Nanobody variants against an SCP2 domain-containing protein

The starting design was a 114-residue nanobody (VHH), modelled on a mostly helical face of an SCP2 domain-containing protein from unclassified Candidatus Aminicenantes. All structures and outcomes here reflect a prediction of the interface, and none is a laboratory measurement.

Target sequence: MAYFKDEKEMLDVQRAFFSKVASDPEVGPQLRASKLIIRFISRDPEGTVTIDCRGAAEEGKYFGVAFGESPLSPDITLTTSADLGHEFWLGKANMVNALFSGKAKASGDVSLAMKFLPSLKRIAAIYKQVLTALDRQDLLLK

Starting nanobody: QVQLVETGGGLVQPGGSLRLSCTASGFDISYALVTWYRQAPGKQRELVAVILVVLDQTNYTDSVRGRFTISRDNTKNMVYLQMNSLKPEDTAVYYCNVNLGKSWGQGTQVTVSS

Numbering is sequential along each chain rather than by an antibody scheme, and residues are the binder's unless marked as the target's.

CDR2 supplied much of the starting interface. V50, N59 and framework L47 gathered around target F100, while L52, V54 and L55 lay along target L117, L120 and K121. Q57 hydrogen-bonded to the backbone of target A93 and M95, and N59 to target N97. In CDR1, Y31 met target P118 and L33 met target M114. In CDR3, N99 and L100 touched target M114 and S111, respectively.

1. L33→Y and L52→S replaced the leucines resting on target M114 and L117. According to the structural model, the pair sharply decreased binding relative to the starting design. No reliable pose emerged. Added bulk at 33 or lost hydrophobic surface at 52 could have been responsible.

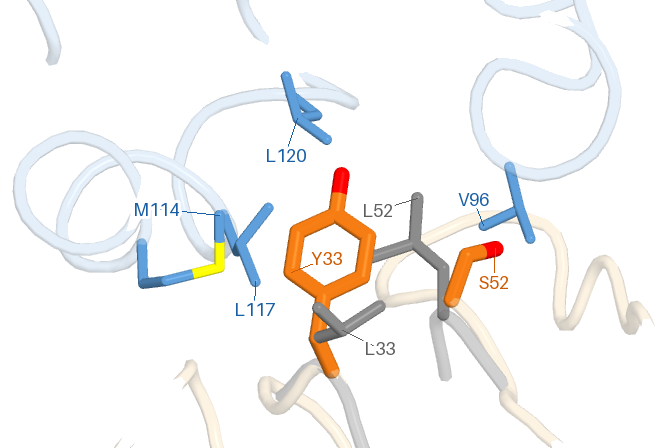
L33→Y and L52→S laid onto the earlier pose near target V96, M114, L117 and L120, with old side chains gray, new ones orange and target residues blue. In every panel, a dashed line is a polar contact in that particular model; only those that persist from model to model count as bonds in the text.

2. V54→W enlarged a CDR2 residue that touched target L120 and K121. Predicted recognition of the target improved, and this variant became the current lead. The pose shifted: W54 lay on target L117 and P118, Q57 gained a backbone hydrogen bond to target V96, and L33 and N99 drew away from target M114. The broad indole probably covered the leucine and proline surface well.

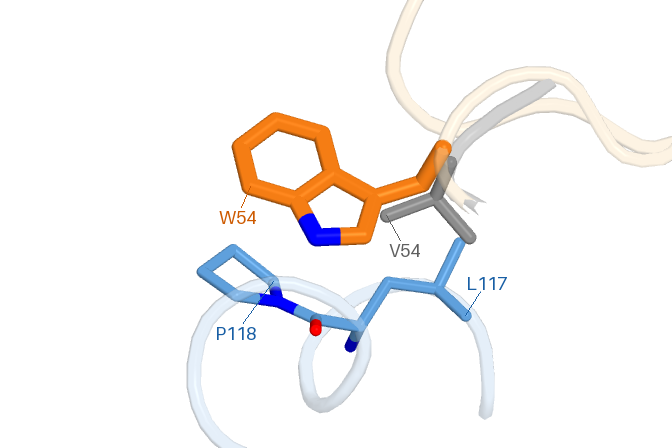
V54→W beside target L117 and P118, with the old binder laid onto the new pose.

3. Q57→S shortened the side chain that contacted target N94 and V96 and hydrogen-bonded to the backbone of target M95 and V96. The variant was predicted to associate far less readily than the current lead. It had no dependable pose, perhaps because serine was too short to reach those backbone groups.

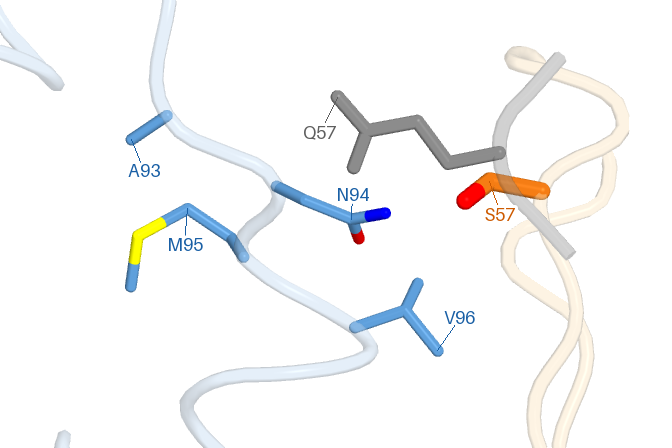
Q57→S beside target A93, N94, M95 and V96.

4. T58→I changed a residue that grazed target V96 and N97, and N99→Y one that touched target S111. With both applied, computed binding went up, and both were carried into the current lead. I58 remained peripheral, while Y99 settled on target L99. Y31 also gained target K115, and L100 gained target S107. The aromatic contact was a plausible cause, but neither mutation was tested alone.

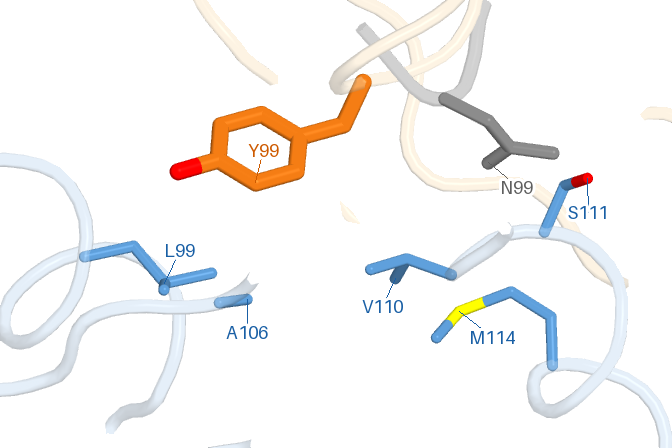
N99→Y among target L99, A106, V110, S111 and M114.

5. L52→F put a ring in place of the leucine lying against target L117. This was probably a much worse binder than the current lead, by prediction. F52 only skimmed target V96 and L117, W54 lost target L117, and Y31 lost target M114 and K115. The ring apparently fitted poorly and disturbed its neighbours, despite new W54 contacts with target L120 and K121.

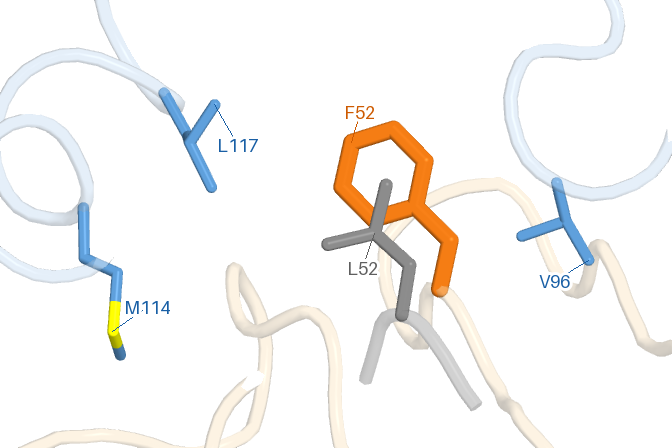
L52→F near target V96, M114 and L117.

6. Q57→S removed the amide bonded to the backbone of target M95 and V96, and I58→T restored threonine at the fringe of target V96 and N97. When modelled, the pair appeared to impair binding severely. No convincing pose formed, as with Q57→S alone, so the serine could have accounted for the loss.

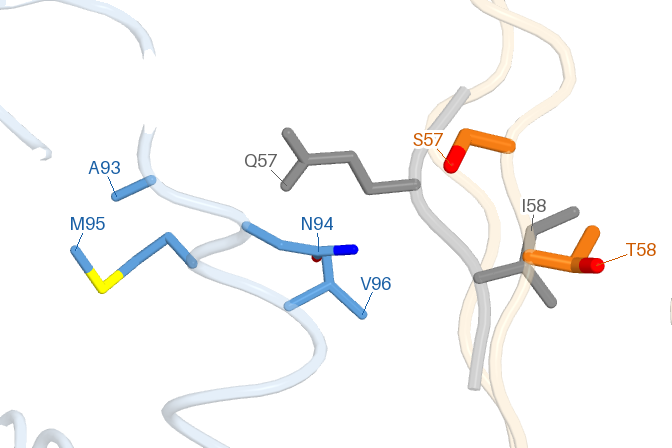
Q57→S and I58→T near target A93, N94, M95 and V96.

7. L33→I altered a residue by then in only light contact with target V96, L99 and M114. According to the model, it greatly decreased binding. Yet I33 packed against target M114, and Q57 added a backbone hydrogen bond to target A93. The contacts did not explain the loss.

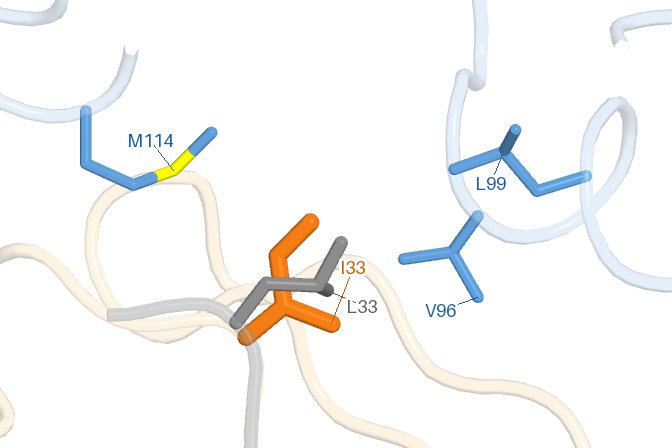
L33→I facing target V96, L99 and M114.

8. Y31→F removed the hydroxyl from a ring touching target M114, K115 and P118, and W54→V shrank the residue on target L117 and P118. Predicted recognition was far poorer than in the current lead. F31 lay on target L117 and P118, V54 merely brushed target L120, and L100 lost target S107. New contacts from F27 and V98 to target M114 apparently could not compensate. Losing the indole likely contributed, given variant 2.

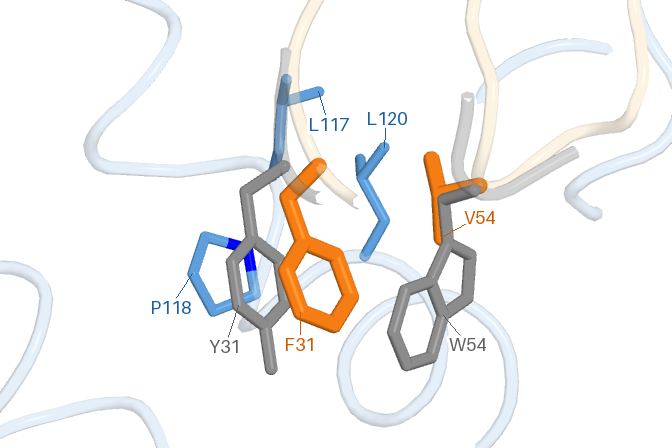
Y31→F and W54→V near target L117, P118 and L120, with the old binder laid onto the new pose.

9. L33→F and L100→F introduced rings where one leucine grazed target V96, L99 and M114 and the other rested on the target strand at A106 and S107. The variant was expected to associate much less readily than the current lead. The model could not place it with confidence, and either ring might have crowded the interface.

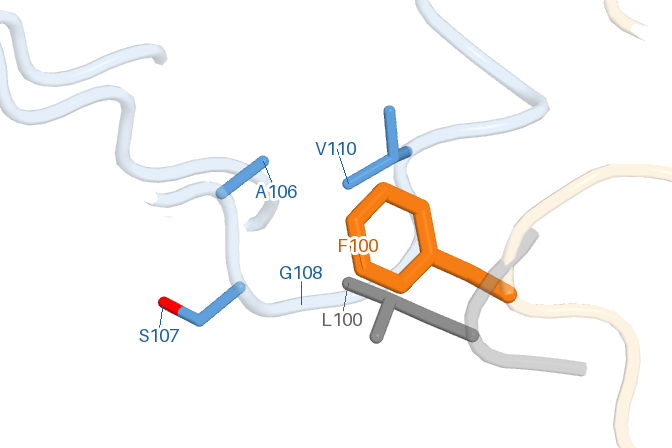
L100→F beside target A106, S107, G108 and V110.

10. V50→L and N59→I changed two residues bordering target F100, of which N59 also hydrogen-bonded to target N97. With these applied, computed binding fell steeply. No trustworthy pose remained. Isoleucine could not supply that side-chain hydrogen bond, although a poor fit of L50 was also possible.

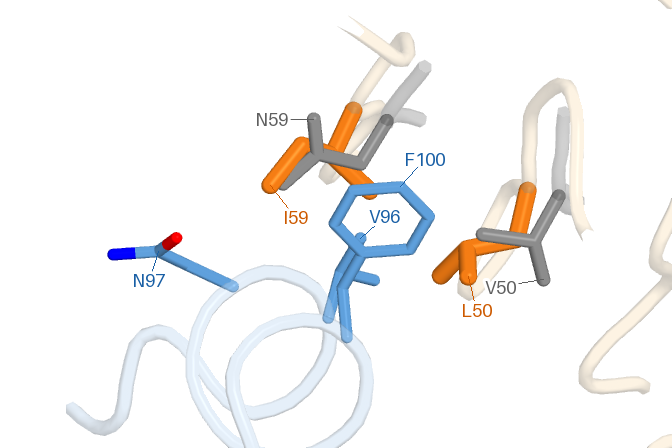
V50→L and N59→I near target V96, N97 and F100.

11. L52→V trimmed the side chain contacting target L117. The prediction marked this as a much weaker binder than the current lead, with no settled pose. Since phenylalanine had also fared badly, the site seemed to need leucine's particular reach and shape.

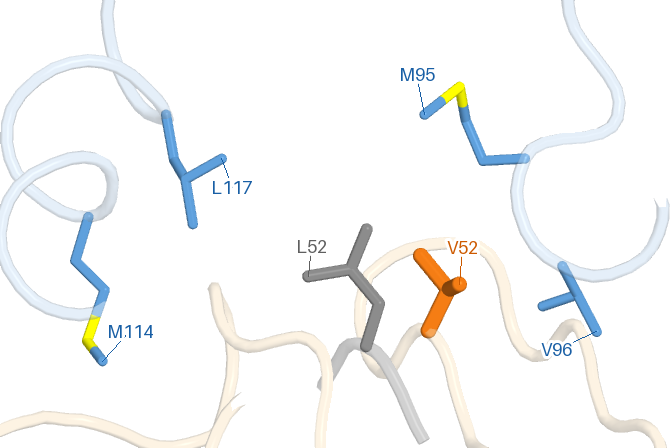
L52→V among target M95, V96, M114 and L117.

12. W54→I replaced the indole on target L117 and P118, and Y99→R the ring on target L99. In the model, the pair appeared to impair binding heavily. I54 kept both contacts and R99 formed a salt bridge with target D109, but Y31 lost target M114, and L100 traded target S107 for V110. The charge pair apparently did not offset the removal of two aromatic side chains.

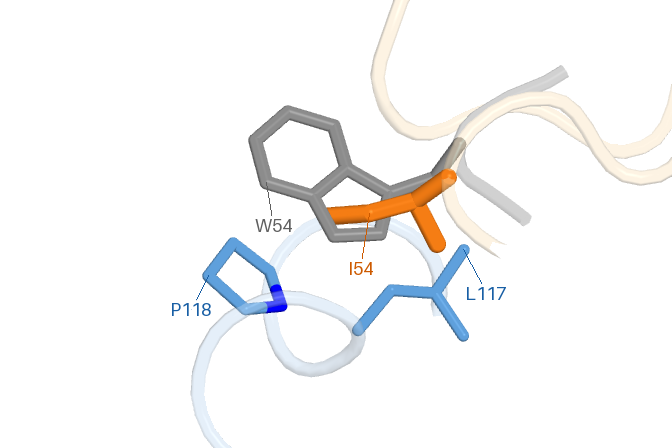
W54→I against target L117 and P118.

13. W54→I was paired with I58→T, changing the residue on target L117 and P118 and the one skirting target V96 and N97. According to the model, binding decreased greatly. Both positions kept their partners, and L52 gained target V96. Isoleucine may have covered less surface than tryptophan, though an effect of T58 could not be excluded.

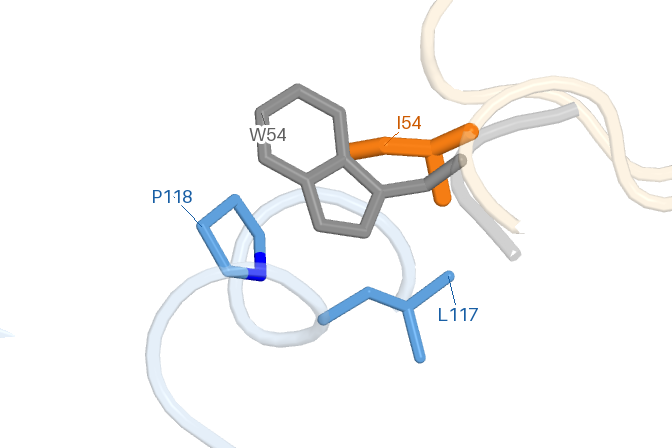
W54→I beside target L117 and P118.

14. A32→G removed a methyl group that grazed target M114, and V50→I extended a residue touching target F100. Predicted recognition improved over the current lead, and both mutations were carried forward. G32 made no steady contact, I50 stayed on target F100, and L33 regained target M114. Glycine may have let CDR1 settle, or isoleucine may have filled space better; their effects were not separated.

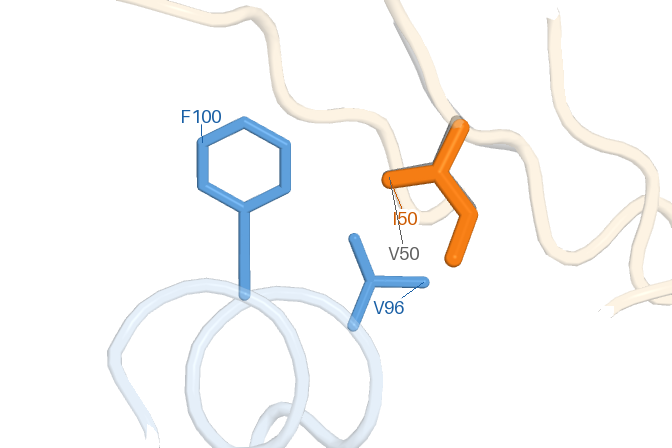
V50→I beside target V96 and F100.

15. L55→M changed a residue loosely adjoining target M95, L117 and L120, while Q57→S removed the amide bonded to the backbone of target M95 and V96. The variant was predicted to associate far less readily than the current lead. M55 had no lasting contact. S57 touched target V96 and hydrogen-bonded to target N94, but the lost backbone bonds probably mattered more.

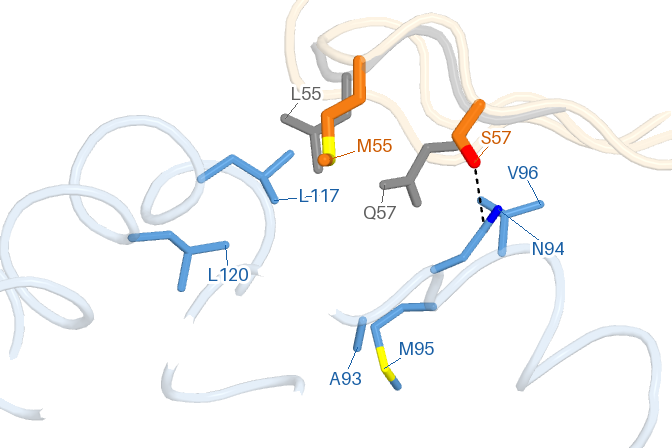
Q57→S and L55→M near target A93 to V96, L117 and L120.

16. Y31→F and W54→V were applied to the updated lead, where Y31 touched target M114, K115 and P118, and W54 touched target L117 and P118. Computed binding dropped sharply. F31 kept only target K115, while V54 retained both partners. Reduced coverage at either position could have explained the result.

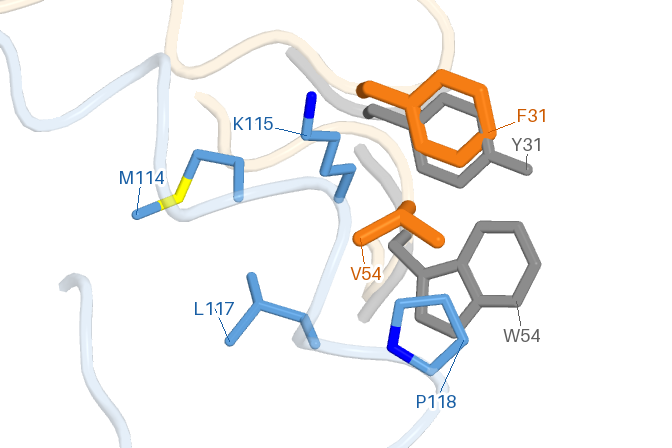
Y31→F and W54→V near target M114, K115, L117 and P118.

The best design overall was variant 14, carrying A32→G, V50→I, V54→W, T58→I and N99→Y. It had a confidently modelled interface and was predicted to bind far better than the starting design.

Final nanobody: QVQLVETGGGLVQPGGSLRLSCTASGFDISYGLVTWYRQAPGKQRELVAIILVWLDQINYTDSVRGRFTISRDNTKNMVYLQMNSLKPEDTAVYYCNVYLGKSWGQGTQVTVSS

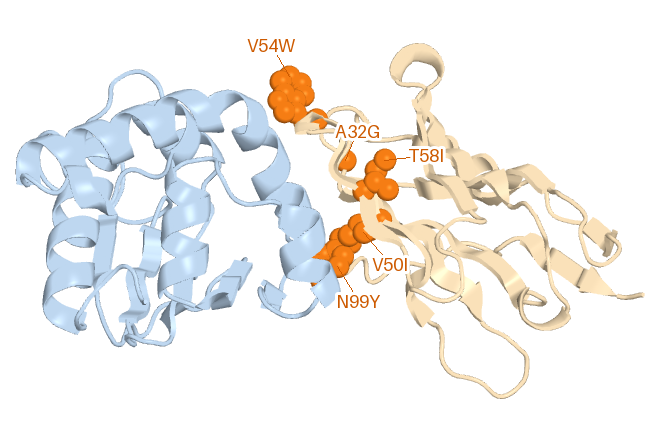
The final complex, with the target pale blue, the binder pale orange and side chains that differ from the start shown as orange spheres.

The predictions favored closely fitted hydrophobic cover of the target's helices, anchored by a few hydrogen bonds. The clearest preferences, each backed by a single mutation, were tryptophan at 54 over target L117 and P118, leucine at 52 against target M95 and L117, leucine at 33 near target M114, and glutamine at 57 reaching the backbone of target M95 and V96.

Other features had support only from paired mutations or the final structure. Y31 spanned target M114, K115 and P118, Y99 covered target L99, and L100 met target A106 and S107. L47 and I50 flanked target F100, with N59 bonded to target N97. G32 and I58 came with predicted gains but made little contact themselves.

The predictions argued against shortening Q57, shrinking W54 or reshaping the leucines at 33 and 52, even conservatively. An added contact or salt bridge did not by itself signal better predicted binding.